The target is a FecR protein domain-containing protein from Myxococcota, possibly a single domain of it.

Target sequence: MISRRSALLSLMGAAAAVALPRRAQASIARAVTLKELSADSQISVVGTALDAQSRWETVAGRKRIVTTTRLRVNETIAGSAPGAELLVRTLGGQVGDVGQVVHGEALLLIGEDSVLFLADIGGGEHAVSAMAQGHYPIRGTLRPSPRLSELRGVAGSAVQDLVGQSLSEARRRIQGAWRAR

Starting minibinder: MILSEKFVTFEGHDVKVIKEQEGNTIYVIVDNLDTGMQLTIEIYFLDKSLIDEVDEDWALDAMDRFFKFQ

Predicted starting complex, target first:
């Protein structure tokens, strides 16, 4: 089952509003414009996910699962990539008998090409800016990230500018947004 | 089933952290009460004995990337 609480309470109050339990399976984010996404990123690339490894990471004595994906940089759309390959770190994954999903995080599938907006987080690693809003698989055109539907509140975001576009048109839009930063 | 609910201040925001259990799955919901942003983390266990080891405080650290966009 999927829980939720504040959404349930608001929907179950005096008004018997139709409760969609999506809040127990979703995060609520702020829609980022393409300009904001560009400003928060150090690079934007077309890359191929080559392999990934999930591991426990300890921060301030607390453990969480992260996944590091090795990404081949096929093209730098904007910014300067530090090399031919990058490490992309996303939250979640599975180690042994424990799995974690951060709802709305980018999910890179091995062998798939994507447009990515990346922020330097140190240690040679990069995060995907704005989670799923910064990740666009390429399948003919740019497609939504697998977990984008798990982000609520992102209508009118960069997603509207990029999903459905050819790579050529997306590149122009991204480069334009980068120049206007 | 809600296991806990606590209110904390994180990076200058009022935040509510809810930990809920359904079977072998713990949901940690971090709700930024000032902005309405919410991060939902699902933690699932193949071995139920591990459920009591969930430490929801790491969810606050994980939100750091979200807070950069406020």
């Amino acid at each position: 089952m999927i829980s939720r609480r504040s959404a349930l309470l608001s929907l179950m109050g005096a008004a018997a509003a139709v409760a969609l339990p999506r809040r127990a399976q979703a995060s609520i984010a702020r829609a980022v414009t393409l300009k904001e996404l560009s400003a928060d990123s150090q690079i934007s690339v077309v890359g191929t996910a080559l392999d990934a490894q999930s591991r426990w990471e300890t921060v301030a004595g607390r453990k969480r699962i992260v996944t590091t994906t090795r990404l081949r940089v096929n093209e730098t759309i904007a910014g300067s990539a530090p090399g031919a390959e990058l490490l992309v770190r996303t939250l979640g994954g599975q180690v042994g008998d424990v799995g974690q999903v951060v709802h709305g995080e980018a999910l890179l599938l091995i062998g798939e090409d994507s447009v990515l907006f990346l922020a330097d987080i140190g240690g040679g690693e990069h995060a995907v800016s704005a989670m799923a809003q910064g990740h666009y698989p390429i399948r003919g055109t740019l497609r939504p990230s697998p977990r984008l539907s798990e982000l609520r509140g992102v209508a009118g975001s960069a997603v509207q500018d990029l999903v459905g576009q050819s790579l050529s048109e997306a590149r122009r839009r991204i480069q334009g947004a980068w120049r206007a930063r | 089933m809600i296991l806990s609910e606590k209110f904390v201040t994180f990076e200058g925001h009022d935040v509510k952290v809810i930990k809920e259990q359904e079977g072998n799955t713990i949901y940690v919901i971090v709700d930024n009460l000032d902005t309405g942003m919410q991060l939902t983390i699902e933690i699932y266990f193949l071995d139920k004995s591990l459920i009591d080891e969930v430490d929801e405080d790491w969810a606050l650290d994980a939100m750091d990337r979200f807070f950069k966009f406020q």

All structures and binding outcomes here were computed, and none rests on an experimental measurement.

## Mutant 1: Asp61

Asp61→Glu, in the binder's helix, left predicted binding unchanged. Aspartate had only grazed target Val59, Ala60 and Arg64. The longer glutamate rested against Val59 and Arg64 and formed a salt bridge with the latter. Exposed charge pairs compete with water, which may explain why this one brought no benefit. The starting design remained the parent, the best design so far.

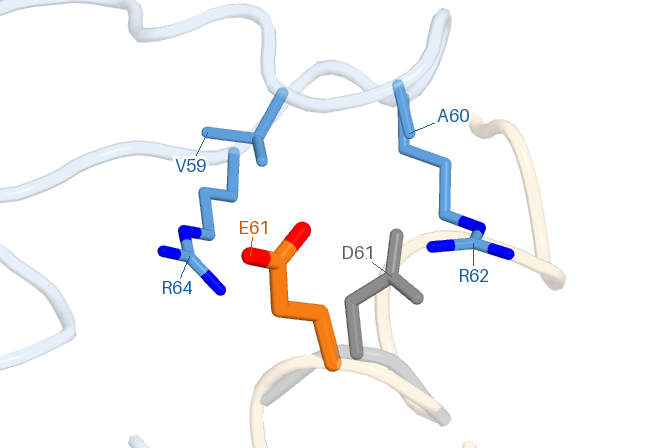
Asp61→Glu with target Val59, Ala60, Arg62 and Arg64, showing the old side chain in gray, the new in orange and target residues in blue. Dashes in these pictures mark polar contacts in a single prediction; only those that persist from model to model count as bonds in the text.

## Mutant 2: Glu22, Tyr27, Asp61

With Glu22→Leu, Tyr27→Glu and Asp61→Lys, predicted affinity was lower. The first two sites, on strands 2 and 3, had no lasting target contact before or after. Lys61 lay against target Val59 and Ala60 and made a backbone hydrogen bond to Arg64. A positive charge may have suited this arginine-rich patch poorly, though its effect was not isolated. The parent was kept.

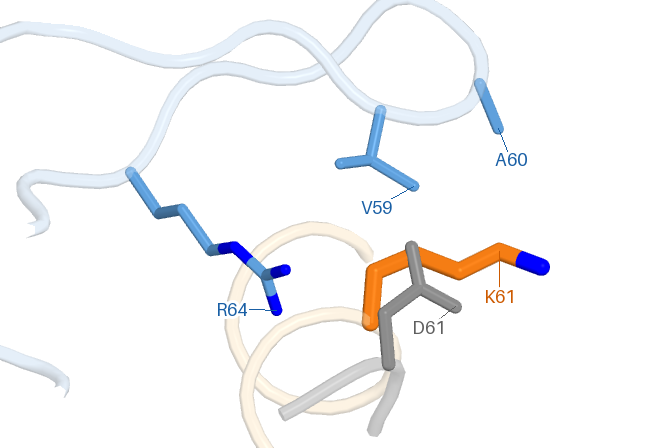
Asp61→Lys beside target Val59, Ala60 and Arg64.

## Mutant 3: Met37, Gln38, Thr40, Arg65

Met37→Glu, Gln38→Ser and Thr40→Ile on strand 4, together with Arg65→Tyr in the helix, improved predicted binding. Residue 37 stayed at the fringe, while Ser38 kept its backbone pairing with target Ile28 but lost glutamine's packing there. Ile40 traded threonine's hydrogen bond to target Ala26 for nonpolar contact along Gln25, Ala26 and Ser27. Tyr65 settled against target Ala127, which arginine had hardly reached, and removed a positive charge near target Arg89. Either the packing or the charge relief could have helped. This mutant became the parent.

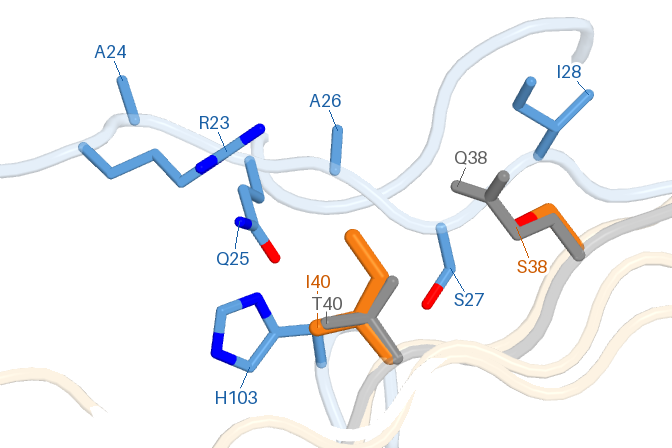
Thr40→Ile and Gln38→Ser with target Arg23 through Ile28 and His103.

## Mutant 4: Phe69

The modelled interaction got stronger with Phe69→Tyr, near the binder's C-terminus. Neither the parent's phenylalanine nor the tyrosine touched the target consistently. Binder Phe66 gained contact with target Val102, so the effect may have been indirect, but the contacts offered no firm explanation. Tyr69 was carried forward.

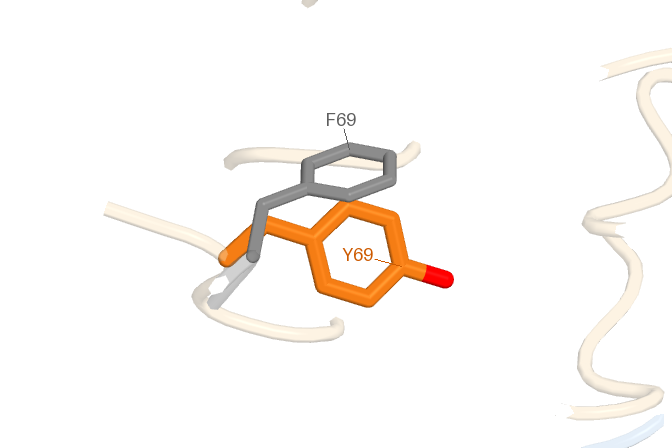
Phe69→Tyr, with no target residue near enough to draw.

## Mutant 5: Leu46, Asp47, Asp61

Leu46→Tyr and Asp47→Asn, in the loop after strand 4, were combined with Asp61→Ala, and predicted affinity was much lower. Tyr46 kept leucine's contacts with target Asp97 and added a hydrogen bond to Gln94, while Asn47 moved closer to Asp97. However, the binder shifted and its Tyr44 lost its own bond to target Gln94. Ala61 also gave up the salt bridge to target Arg62 that aspartate made in this parent. The new contacts apparently could not offset these losses, and all three replacements were dropped.

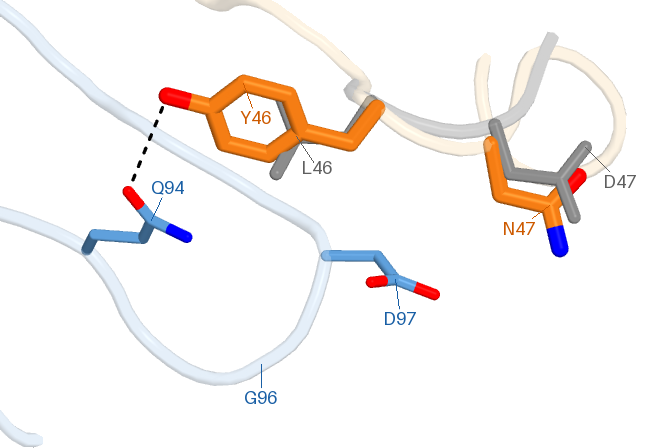
Leu46→Tyr and Asp47→Asn near target Gln94, Gly96 and Asp97.

## Mutant 6: Glu22, Leu46, Phe66

Glu22→Gln, Leu46→Ala and Phe66→Met sharply reduced predicted binding. Gln22 only brushed target Arg22, and Ala46 retained the contacts with target Asp97. The conspicuous loss was in the helix, where Phe66 had covered target Leu91, Val102, Glu105 and Met131 and methionine held none of them. A flexible chain probably filled this largely hydrophobic patch less well than a ring. The binder also moved, breaking the bond from its Tyr44 to target Gln94. The parent stayed.

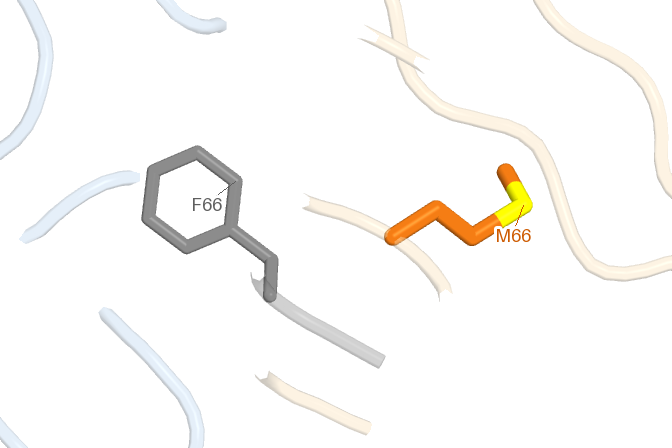
Phe66→Met, with the old binder overlaid on the new pose and no target residue close enough to show.

## Mutant 7: Glu20, Ile40, Ile41

Predicted affinity was higher with Glu20→Asp, Ile40→Thr and Ile41→Val. Residue 20, on strand 2, stayed off the target, and residue 41 remained in slight contact with target Val101 and Val102. The restored Thr40 kept the backbone bonds and added hydrogen bonds to target Arg23 and the Ala26 backbone, plausibly through the hydroxyl that isoleucine lacks. Binder Asp57 also gained a salt bridge to target Arg62. Threonine was a likely contributor, though untested alone, and all three replacements entered the new parent.

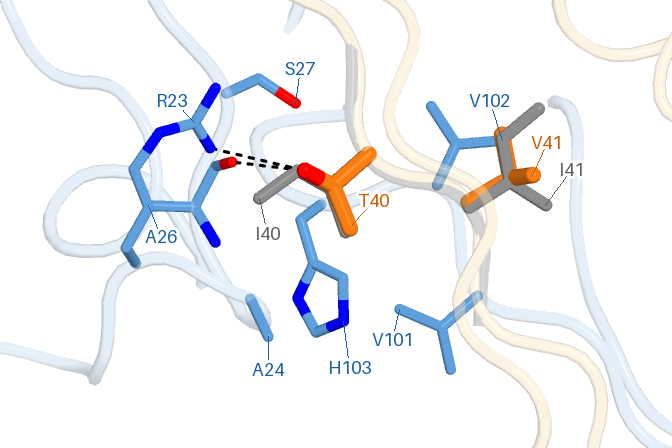
Ile40→Thr and Ile41→Val with target Arg23, Ala24, Ala26, Ser27 and Val101 through His103.

## Mutant 8: Glu37, Phe66, Phe67

Glu37→Lys, Phe66→Met and Phe67→Val made the modelled interaction much weaker. Lys37 pressed against target Ile28, Ala29 and Arg30 more than glutamate had, but brought like charges together. Met66 again failed to hold the hydrophobic patch, Val67 lost phenylalanine's contact with target Ala29, and the binder changed position. Removing two adjacent rings probably loosened the end of the helix. Nothing was retained.

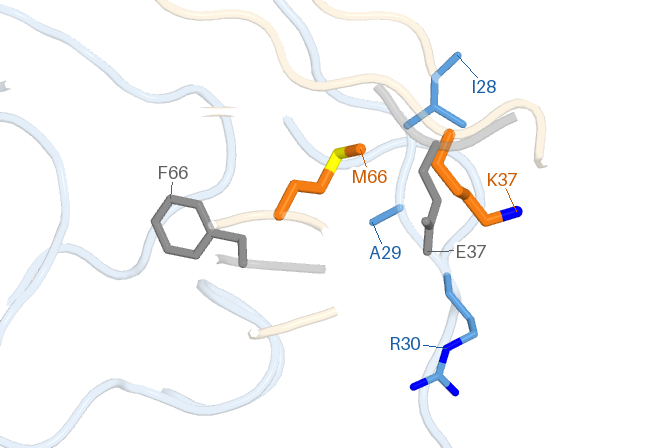
Phe66→Met and Glu37→Lys with target Ile28, Ala29 and Arg30, the old binder superposed on the new pose.

## Mutant 9: Glu22, Tyr44, Asp61, Phe67

For Glu22→Gln, Tyr44→Leu, Asp61→Asn and Phe67→Leu, predicted binding was greatly reduced. The two neutral amides gave up the parent's salt bridges, from residue 22 to target Arg22 and from residue 61 to target Arg62. On strand 4, Leu44 kept the backbone pairing with target Gly99 but lost tyrosine's packing there and its hydrogen bond to Gln94. Leu67 no longer reached target Ala29, and the binder sat differently. No single loss could be blamed, and the parent stood.

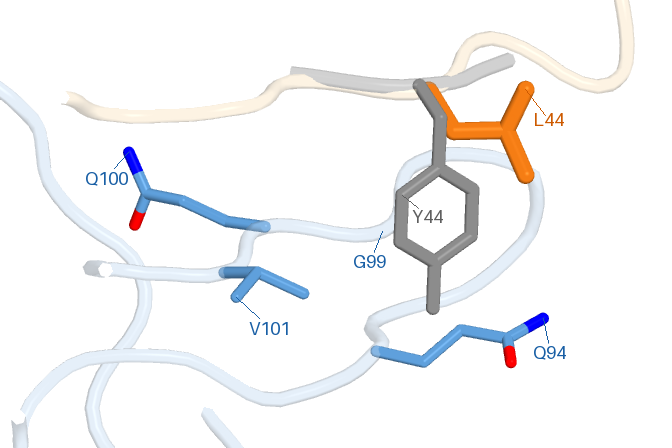
Tyr44→Leu beside target Gln94, Gly99, Gln100 and Val101.

## Mutant 10: Phe67

Phe67→Met alone gave a far lower predicted affinity. The contact with target Ala29 disappeared, as it had with valine and leucine. Further away, binder Asp57 and Trp58 lost their hold on target Arg62, although Trp58 found other contacts. The size of the effect suggested that the ring also helped seat the helix. Phe67 was kept.

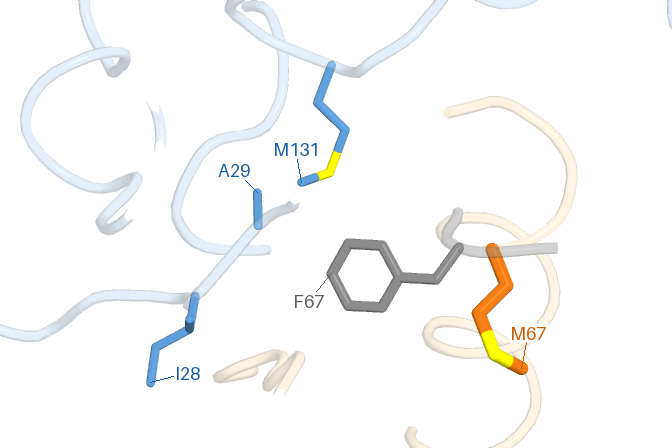
Phe67→Met near target Ile28, Ala29 and Met131.

## Mutant 11: Glu22, Ser38, Phe66

Glu22→Ile, Ser38→Gly and Phe66→Tyr produced no clear change in predicted binding. Ile22 gave up the salt bridge to target Arg22. Gly38 kept the backbone pairing with target Ile28, but lost the packing there and the hydrogen bond to Arg23 that serine made in this parent. Tyr66, unlike methionine, preserved the ring's contacts and added a hydrogen bond to target Glu105. Gains and losses may have cancelled, or each may have been minor. The parent was not replaced.

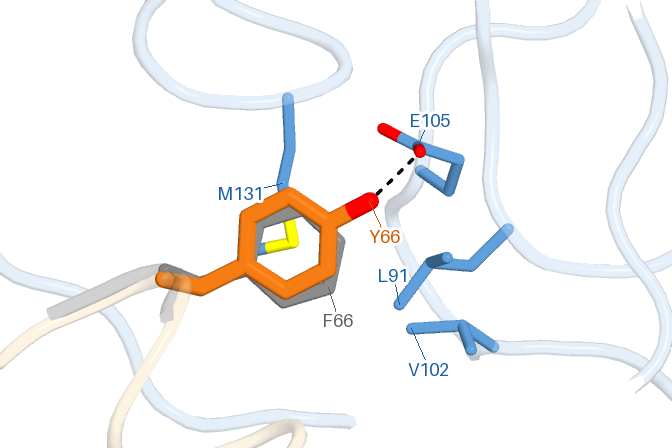
Phe66→Tyr against target Leu91, Val102, Glu105 and Met131.

## Mutant 12: Ile29

After Ile29→Val on strand 3, the modelled interaction was about as strong as before. Shorter by one carbon, valine lost isoleucine's contact with target Ala24, which therefore seemed dispensable. Ile29 remained in the parent.

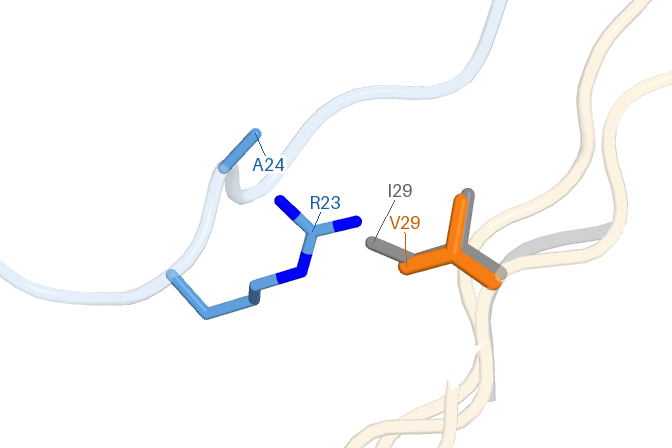
Ile29→Val near target Arg23 and Ala24.

## Mutant 13: Glu37, Leu39, Leu46, Phe66

Glu37→Asp, Leu39→Ile, Leu46→Tyr and Phe66→Val lowered predicted affinity steeply. Asp37 stayed peripheral, Ile39 still lay on target Val102 and Met131, and Tyr46 matched leucine's contacts with target Asp97. Val66 reached only Met131 of the target patch that phenylalanine had covered. Binder Glu42 and Leu50 also lost packing. The missing ring was the likeliest cause, although Tyr46 had also appeared in the unfavorable mutant 5. The set was discarded.

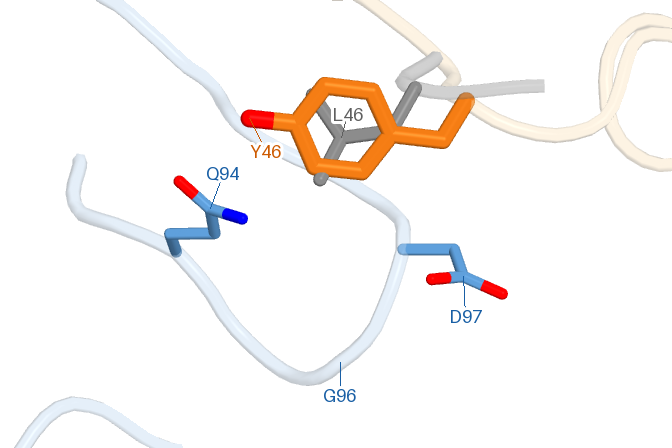
Leu46→Tyr beside target Gln94, Gly96 and Asp97.

## Mutant 14: Phe45

Phe45→Tyr, at the end of strand 4, left predicted affinity essentially level. Both rings rested on target Val98, and the added hydroxyl found no hydrogen-bond partner on the target. The ring itself presumably supplied the useful contact. The parent kept Phe45.

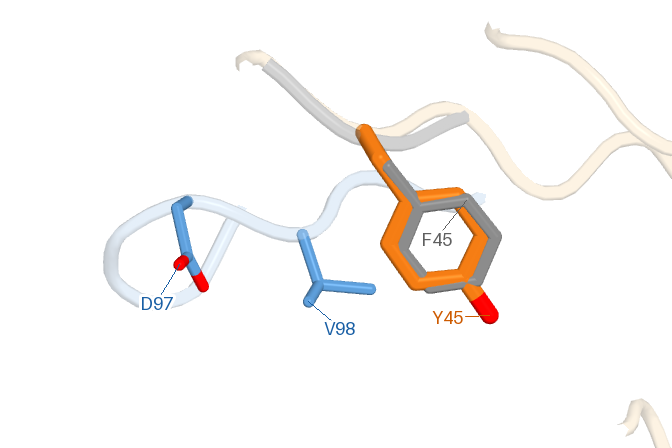
Phe45→Tyr with target Asp97 and Val98.

## Mutant 15: Thr40, Ile43, Tyr44

Thr40→Ile, Ile43→Val and Tyr44→Glu, all on strand 4, greatly weakened the modelled interaction. Ile40 lost the hydrogen bonds to target Arg23 and Ala26, while Val43 still touched target Gln100. Glu44 kept only the backbone pairing with target Gly99, losing the packing and the bond to Gln94, and the binder shifted. Since Ile40 had been tolerated in mutant 3, losing Tyr44 was probably the larger cost. The parent was retained.

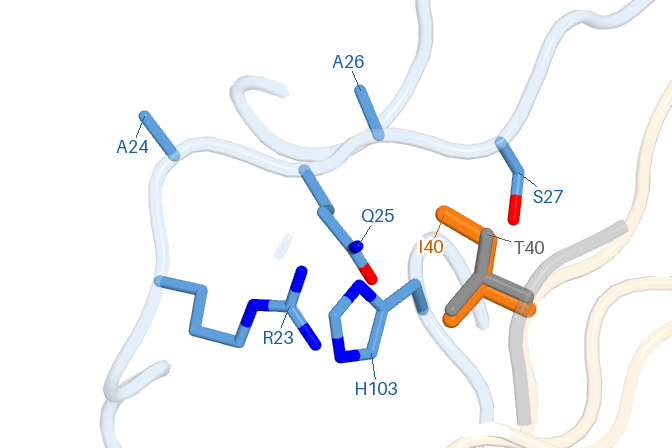
Thr40→Ile with target Arg23 through Ser27 and His103.

## The final design

Mutant 7 was the best overall, with much higher predicted affinity than the starting design and a confidently modelled interface. It carried Glu20→Asp, Met37→Glu, Gln38→Ser, Ile41→Val, Arg65→Tyr and Phe69→Tyr, with threonine back at position 40.

Final sequence: MILSEKFVTFEGHDVKVIKDQEGNTIYVIVDNLDTGESLTVEIYFLDKSLIDEVDEDWALDAMDYFFKYQ

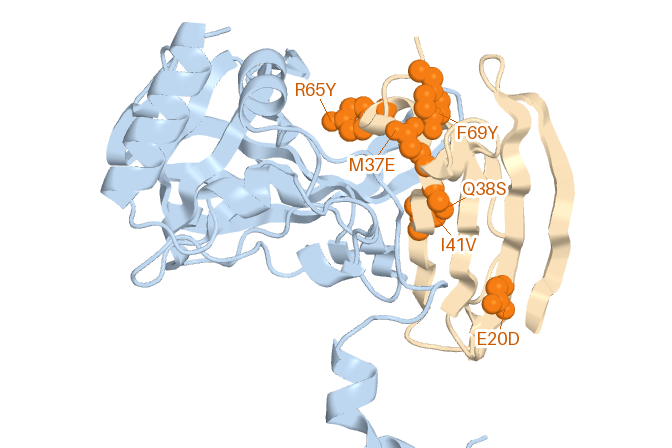
The final complex, with the target in pale blue, the binder in pale orange and side chains that differ from the start as orange spheres.

## What the target wanted

The predictions favored a binder strand whose residues 38, 40, 42, 44 and 46 paired by backbone bonds with target Ile28, His103, Val101, Gly99 and Asp97. Along it, they appeared to prefer threonine at 40 and tyrosine at 44, both able to add side-chain hydrogen bonds. Hydrophobic residues at 39, 43 and 45 covered target Val102, Met131, Gln100 and Val98, with either phenylalanine or tyrosine serving at 45.

In the helix, they favored phenylalanine or tyrosine at 66, over target Leu91, Val102 and Met131, and phenylalanine at 67, against Ala29. Tyrosine at 69 helped without a direct contact. Binder Asp55, Asp57, Trp58 and Asp61 engaged target Arg62, and position 61 accepted either acid.

The changes to avoid were nonaromatic residues at 44, 66 or 67, which always accompanied a large fall in predicted binding, although only 67 was tested alone. Removing the negative charge at 61 also looked unfavorable, on the evidence of combined replacements.